Interviewer: Which surface of the target does the binder cover?

Designer: A patch of helix, strand and loop on TsaE, a bacterial tRNA threonylcarbamoyladenosine biosynthesis protein, where hydrophobic side chains lie among charged ones. All structures and outcomes here are computed predictions, with no lab measurement behind them.

Interviewer: The target sequence is: MSRDRKLILNSLEKTKEIASEIADKITSISKDSAKIIFLKGDLGAGKTTLVKEILKFYGLSEPVTSPTFTIIEPYLIKNKKIYHIDLYRIENRKELEVLGIDEYSNESDSIIFIEWPERGEGFFKDCDLEIQLNHLSENSREVIIKNFSN

The starting 91-residue minibinder is: MFEEFKEFLERAKKYLPEGADELREIIDRMKEAVDDPEAFIEAFRELRDNPKAKEEFKDAIIEAGPRIFINALIPYPQPVRQEVFRLLGLR

Backbone model:
């Protein structure tokens, strides 16, 4: 019986705690193709921050200082390929072809974090874990992780 | 470390159109600069300043394998990767 995990993020410490739980859950998924993680929520809801904390938990040592949206960022962390994709700005077909957006779901032993997956319905049909972030106040978010307990 | 990008560039050269001499010269400079971030970025500025060569390079990425291109950029610091995307018109 699958159950959602719900909690409130009101500090960086809480964000780090849930990031570690999500990272452990992703590790527990048994799959040969890419593990696909959807992040949903409005602008400013904390999607990118959560991904960064998960990557740090996996061992990312380089600073992540991107003031702009990036369609795709690749990482290699302890021999695992991880992709962070943000579909908010998909507008130009040729540039999406140059980035190969439709190729990553088939890569074995990889993880894909996708922000704004609803804008890429033709590229990613399903996910292994879905994370919803809802703005509650200036300093807090609600996070809902669907099917966290299988 | 940067050998994967050299390998990508050799692969991409197979897909250049006839008469792409300027792009071929830029790719050769790019190959020699793979382990020098400032020279590497300068080669991409040459592409930005030559729109025909830039589009030919983007076409070559599509033919050679976009995933191979993206993965070959992993060894570079994120600011370098972002500048490459910006100079190619991808950001």
């Amino acid at each position: 019986m699958s159950r959602d995990r719900k909690l409130i993020l009101n500090s960086l410490e809480k964000t780090k705690e849930i990031a570690s739980e999500i990272a452990d859950k992703i590790t527990s998924i048994s799959k040969d193709s890419a593990k696909i993680i959807f992040l949903k929520g409005d602008l400013g809801a904390g999607k990118t921050t959560l991904v960064k904390e998960i990557l740090k938990f996996y061992g990312l040592s380089e600073p992540v200082t991107s003031p702009t949206f990036t369609i795709i960022e690749p990482y290699l962390i302890k021999n695992k390929k991880i992709y962070h994709i943000d579909l908010y700005r998909i507008e130009n077909r040729k540039e999406l072809e140059v980035l190969g957006i439709d190729e990553y779901s088939n890569e074995s032993d990889s993880i894909i974090f996708i922000e704004w997956p609803e804008r890429g319905e033709g590229f990613f049909k399903d996910c292994d874990l879905e994370i919803q972030l809802n703005h509650l106040s200036e300093n807090s978010r609600e996070v809902i992780i669907k099917n966290f307990s299988n | 470390m940067f050998e994967e990008f050299k390998e990508f560039l050799e692969r991409a050269k197979k897909y250049l159109p006839e008469g792409a001499d300027e792009l071929r010269e830029i790719i050769d400079r790019m190959k020699e600069a793979v382990d020098d971030p400032e020279a590497f970025i300068e080669a991409f500025r040459e592409l930005r300043d030559n729109p025909k060569a830039k589009e030919e390079f983007k076409d070559a990425i599509i033919e050679a394998g976009p995933r191979i291109f993206i993965n070959a950029l992993i060894p570079y610091p994120q600011p370098v990767r972002q500048e490459v995307f910006r100079l190619l018109g991808l950001r």

How do they meet?

Designer: Binder Lys58, Ile61, Ile62, Pro66 and Leu90 surround target Val98, while binder Ile70, Ile74 and Arg81 touch target Pro74. Salt bridges join binder Glu55 and Asp59 to target Lys94, binder Arg67 to target Glu107, and binder Arg81 to target Glu73.

Interviewer: Say we engineer Ile62Tyr + Ile74Leu + Arg81Lys into the binder. Gain, loss, or no real change in predicted binding?

Designer: A large predicted loss, with no reliable pose. Ile62, in helix 4, normally rests against target Lys94, Glu97 and Val98, and tyrosine may be too bulky there. The other mutations alter both packing partners and charge around target Pro74, so the cause is unclear. The start remains the current lead.

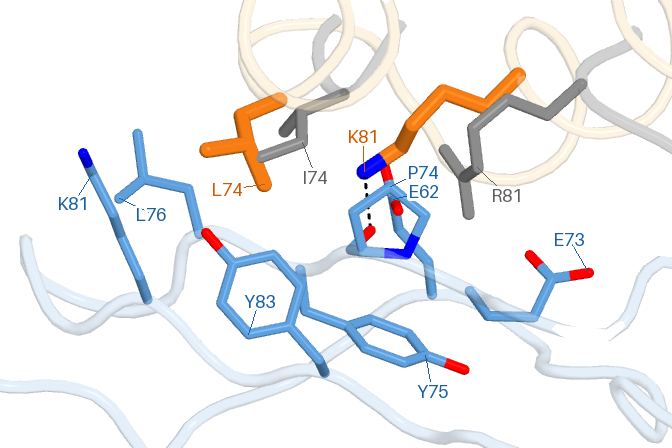
Ile74Leu and Arg81Lys near target Glu73, Pro74 and Leu76, with old side chains gray, new ones orange and target residues blue. Only one of the repeated predictions is pictured each time, with dashes for its possible hydrogen bonds; the text counts only contacts that most of the models share.

Interviewer: Rate Asp59Lys + Ile62Thr + Arg67Met as positive, negative, or null for predicted affinity.

Designer: Strongly negative, most likely, and the variant finds no settled position. It removes the partners for two salt bridges, to target Lys94 and Glu107, and may put like charges together at Lys94. Threonine also offers target Val98 less hydrophobic surface.

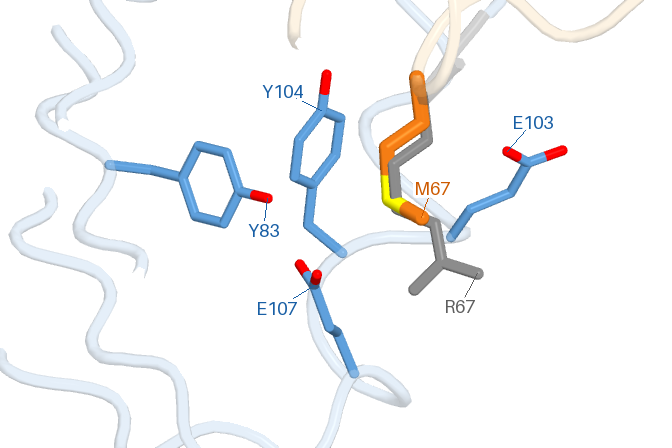
Arg67Met beside target Glu103, Tyr104 and Glu107.

Interviewer: Could Arg67Asn + Ile74Leu + Gln82Glu cost the binder some of its predicted grip?

Designer: Yes, the modelled grip loosens sharply, leaving the placement uncertain. Asparagine may be too short to replace Arg67 along target Tyr104 and Glu107, and the new Glu82 could repel target Glu73.

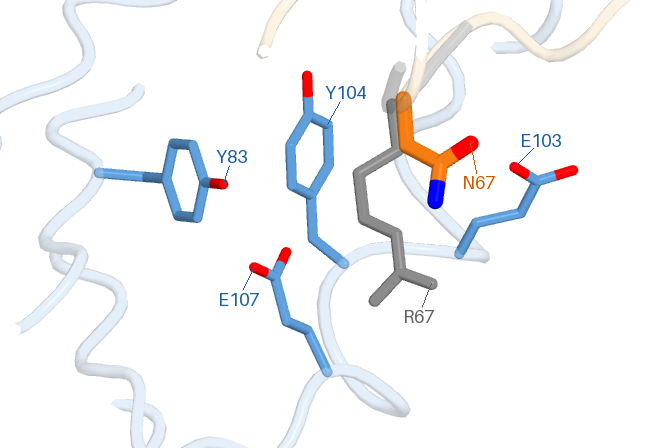
Arg67Asn with target Tyr104 and Glu107.

Interviewer: Does Ile61Tyr + Pro66Arg reduce predicted affinity?

Designer: Yes, it seems to fall steeply, and no dependable complex emerges. Both original residues touch target Val98, and Pro66, in helix 5, also meets target Leu99, Gly100 and Glu103. Larger side chains may crowd this close fit.

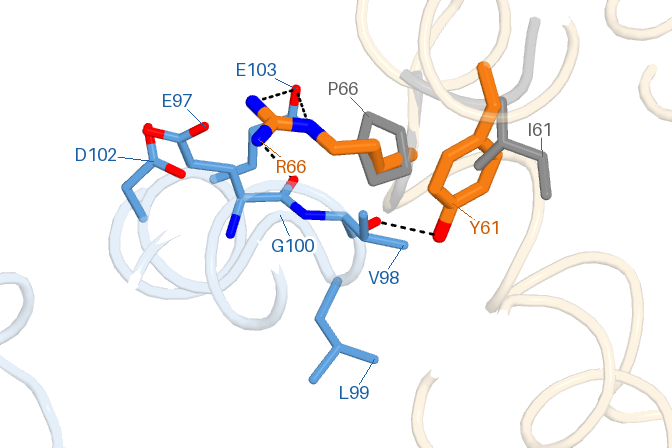
Ile61Tyr and Pro66Arg around target Val98, Leu99 and Gly100.

Interviewer: How does Gln78Arg + Leu90Lys change predicted affinity?

Designer: It probably lowers it greatly. Arg78 leaves target Glu73 for a salt bridge with target Glu62 and a hydrogen bond to the Pro63 backbone. But Lys90 gives up leucine's packing on target Glu95 and Val98 and sits near the like-charged target Arg89. Binder Arg67 also loses its salt bridge. The gains apparently cannot compensate.

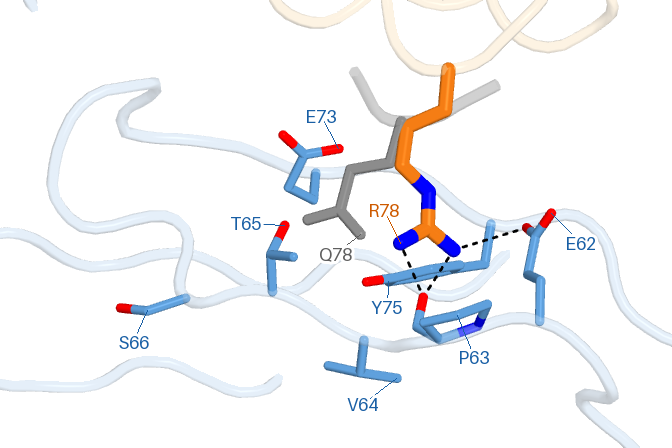
Gln78Arg among target Glu62, Pro63 and Glu73.

Interviewer: Suppose we introduce Ile70Val + Arg91Lys. Is the prediction a gain, a loss, or no real change?

Designer: A predicted gain, making this the current lead. The smaller Val70 keeps target Pro74 and trades target Ile72 for Leu99. Lys91, at the binder's tail, brushes target Phe69 and Thr70 instead of lying near target Arg89, which may ease repulsion. Binder Leu90 also reaches target Leu99, and binder Gln78 and Gln82 hydrogen-bond to target Thr65. Neither mutation can take sole credit.

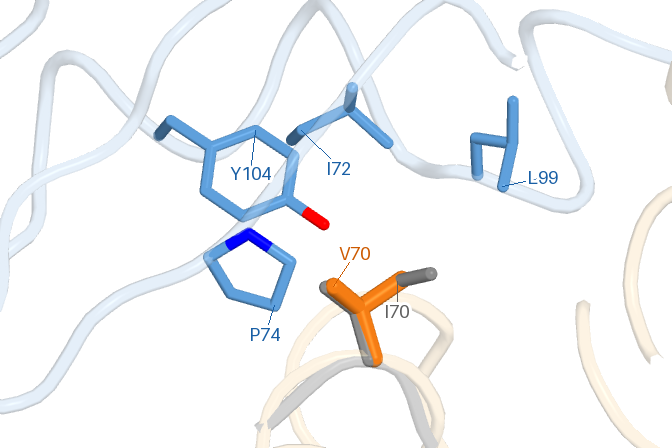
Ile70Val with target Ile72, Pro74 and Leu99.

Interviewer: On that lead, is Glu18Ser + Ile62Phe + Phe85Leu positive, negative, or null for predicted affinity?

Designer: Very negative, most likely, without a trustworthy pose. Glu18 has no steady target contact, so the others are likelier causes. Phe62 may crowd target Val98, while Leu85 may cover target Thr70 and Leu99 less fully than the ring in helix 6 does.

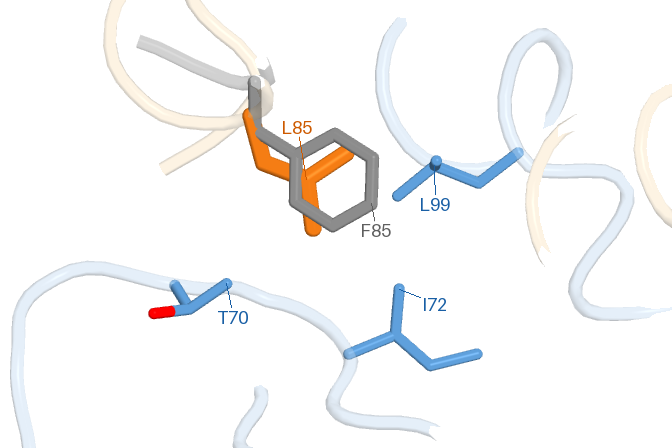
Phe85Leu near target Thr70, Ile72 and Leu99.

Interviewer: Could Ile62Thr + Phe69Tyr + Leu90Phe weaken the modelled grip?

Designer: Yes, the predicted grip slackens badly and the docking becomes uncertain. All three positions border target Val98, though binder Phe69 only grazes it. Adding two hydroxyl groups and a ring may spoil that hydrophobic cluster.

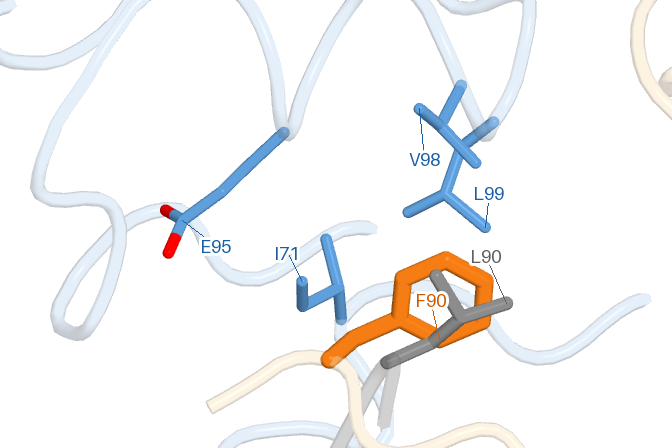
Leu90Phe beside target Glu95, Val98 and Leu99.

Interviewer: Does Ile62Met + Ile74Val + Leu90Ser lower predicted affinity?

Designer: Yes, it seems to drop a long way, with no clear pose. Methionine lacks isoleucine's branched shape, valine offers less to target Pro74 and Leu76, and serine probably leaves target Val98 and Leu99 less covered.

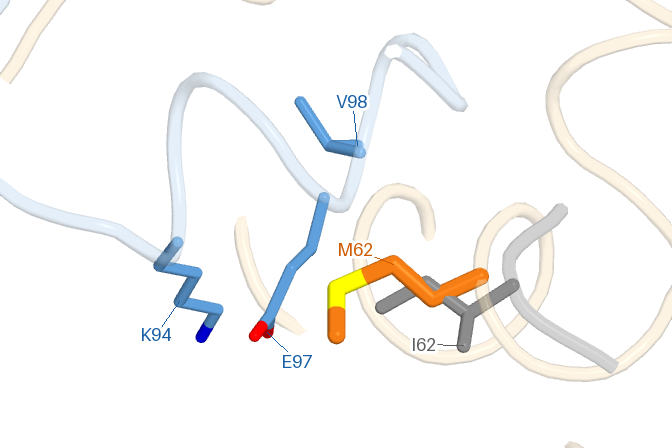
Ile62Met with target Lys94, Glu97 and Val98.

Interviewer: What does Ile62Arg + Pro66Ile do to predicted affinity?

Designer: It probably cuts it severely, and the binder cannot be placed reliably. Arginine might pair with target Glu97, but it also brings charge near target Lys94 and Val98. Isoleucine may not fit where proline's compact ring meets target Gly100.

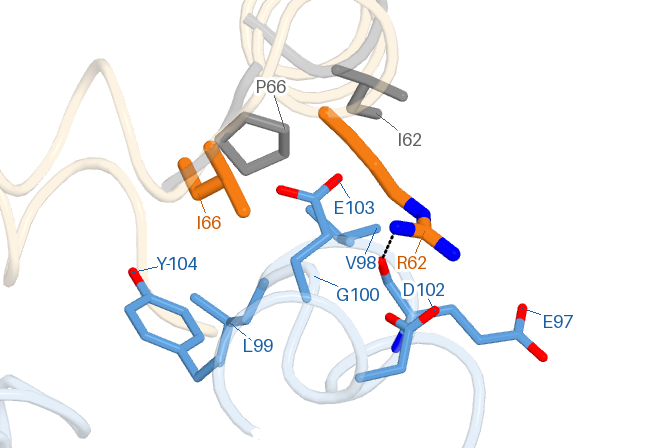
Ile62Arg and Pro66Ile near target Glu97, Val98 and Gly100.

Interviewer: Say we build in Arg67Met + Gln78Asn + Lys91Val. Gain, loss, or no real change in modelled binding?

Designer: A predicted gain, and all three carry forward into the current lead. Met67 gives up a salt bridge and a backbone hydrogen bond, yet lies along target Glu103, Tyr104 and Glu107. Asn78 lets go of target Thr65 but keeps a hydrogen bond to target Glu73. Val91 packs against target Phe69 and Thr70, which lysine only skimmed. Better packing plausibly outweighs the lost polar contacts. Arg67Met also appears in an earlier losing variant, so its companions seem to matter.

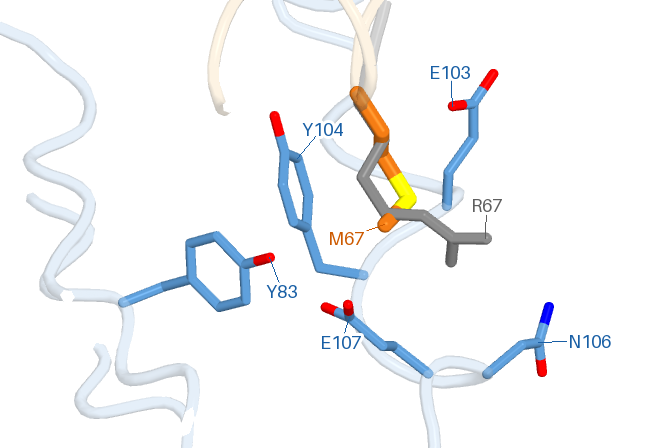
Arg67Met alongside target Glu103, Tyr104 and Glu107.

Interviewer: How would you rate Asn71His + Gln82Arg + Phe85Leu for predicted affinity: positive, negative, or null?

Designer: Heavily negative, most likely, with no convincing complex. Histidine may not reproduce Asn71's hydrogen bond to target Tyr83, and arginine may be too long for Gln82's place by target Thr70 and Glu73. The ring covering target Leu99 goes too.

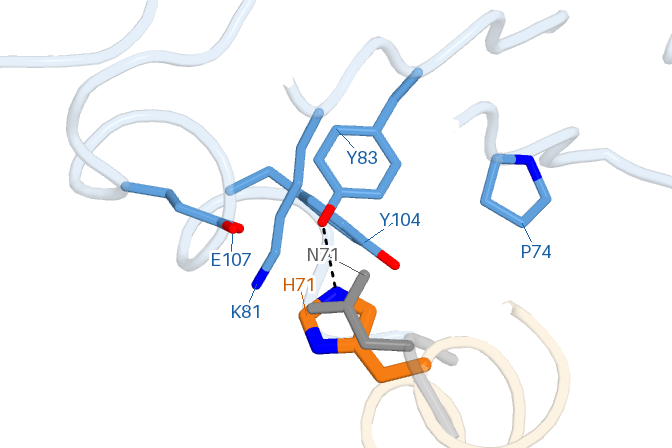
Asn71His near target Lys81 and Tyr83.

Interviewer: Could Lys58Val + Ile61Phe + Met67Arg cost some predicted grip?

Designer: Yes, the modelled grip loosens greatly and the pose is unresolved. Arg67 is compatible with earlier leads, so suspicion falls more on the two neighbors of target Val98. Valine may fall short of it, and phenylalanine may crowd it.

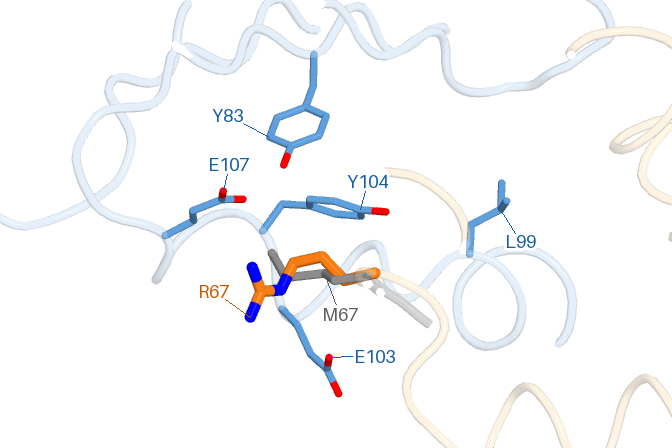
Met67Arg with target Glu103, Tyr104 and Glu107.

Interviewer: Does Ile62Tyr + Gly89Trp + Val91Leu reduce modelled affinity?

Designer: Yes, it seems to decrease markedly. Trp89 gains packing on target Thr70, Ile71 and Leu99, plus a backbone hydrogen bond. However, Tyr62 only grazes target Glu97, both it and binder Ile61 lose target Val98, and Leu91 has no steady contact. The tryptophan apparently cannot make up for that.

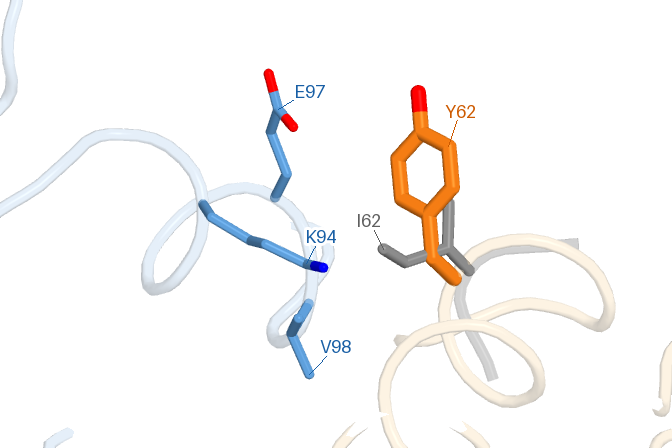
Ile62Tyr beside target Lys94, Glu97 and Val98.

Interviewer: How does Ile74Gln + Asn78Arg + Gln82Arg affect predicted affinity?

Designer: It probably lowers it substantially. Arg78 forms a salt bridge with target Glu73, but Arg82 abandons that residue for target Phe69. Gln74 keeps target Pro74 while losing Leu76 and Lys81. Binder Val70 and Arg81 come off target Pro74, and binder Asn71 loses its hydrogen bond. A looser fit along the target's strands may be responsible.

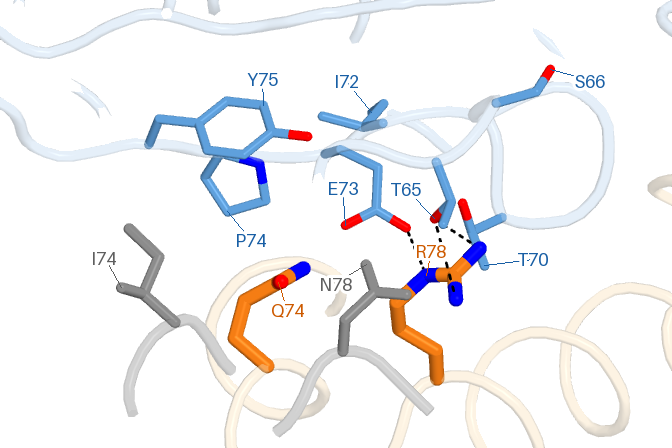
Ile74Gln and Asn78Arg near target Thr65, Glu73 and Pro74.

Interviewer: Say we make Pro66Ala + Phe85Tyr. Gain, loss, or no real change in predicted binding?

Designer: A large predicted loss, with no firm placement. Both positions touch target Leu99. Alanine lacks proline's shape and backbone constraint, and tyrosine may push a hydroxyl into a tight spot.

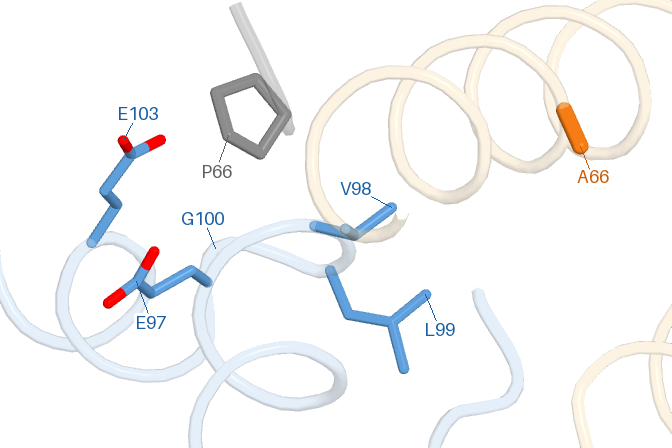
Pro66Ala overlaid on the current lead's pose, near target Val98, Leu99 and Gly100.

Interviewer: Which design comes out best overall?

Designer: The one carrying Arg67Met + Ile70Val + Gln78Asn + Arg91Val. It is predicted to bind far better than the start, with a confidently modelled interface.

Its sequence is: MFEEFKEFLERAKKYLPEGADELREIIDRMKEAVDDPEAFIEAFRELRDNPKAKEEFKDAIIEAGPMIFVNALIPYPNPVRQEVFRLLGLV

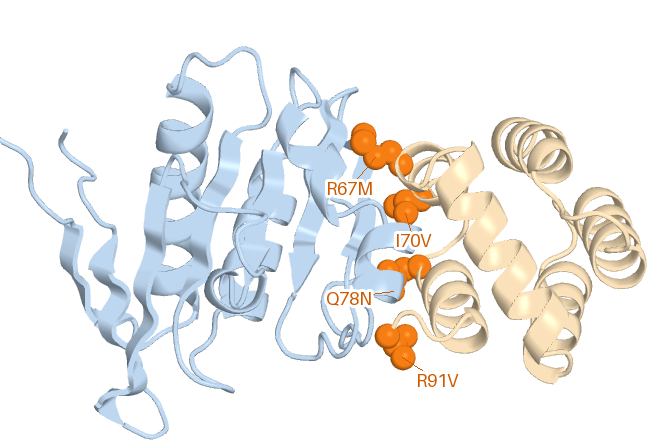
The final complex, with the target pale blue, the binder pale orange and side chains that differ from the start as orange spheres.

Interviewer: What does this target want from a binder?

Designer: The predictions favor close hydrophobic packing around target Val98 and Leu99, supplied by binder Ile61, Ile62, Pro66, Val70, Phe85 and Leu90. They favor Ile74 over target Pro74 and Leu76, methionine at binder position 67 along target Tyr104, and a small hydrophobic residue at binder position 91 against target Phe69 and Thr70.

Around that core, the best design keeps acidic Glu55 and Asp59 facing target Lys94, and Asn71 bonded to target Tyr83. Binder Asn78, Arg81 and Gln82 give target Glu73 its polar partners.

The predictions disfavor added bulk or polarity around target Val98, positive charge near target Arg89, and new salt bridges that come at the expense of packing. Every variant replacing binder Ile62, Pro66, Ile74, Phe85 or Leu90 fares much worse. Because mutations always come in groups, though, each single-position preference remains an inference.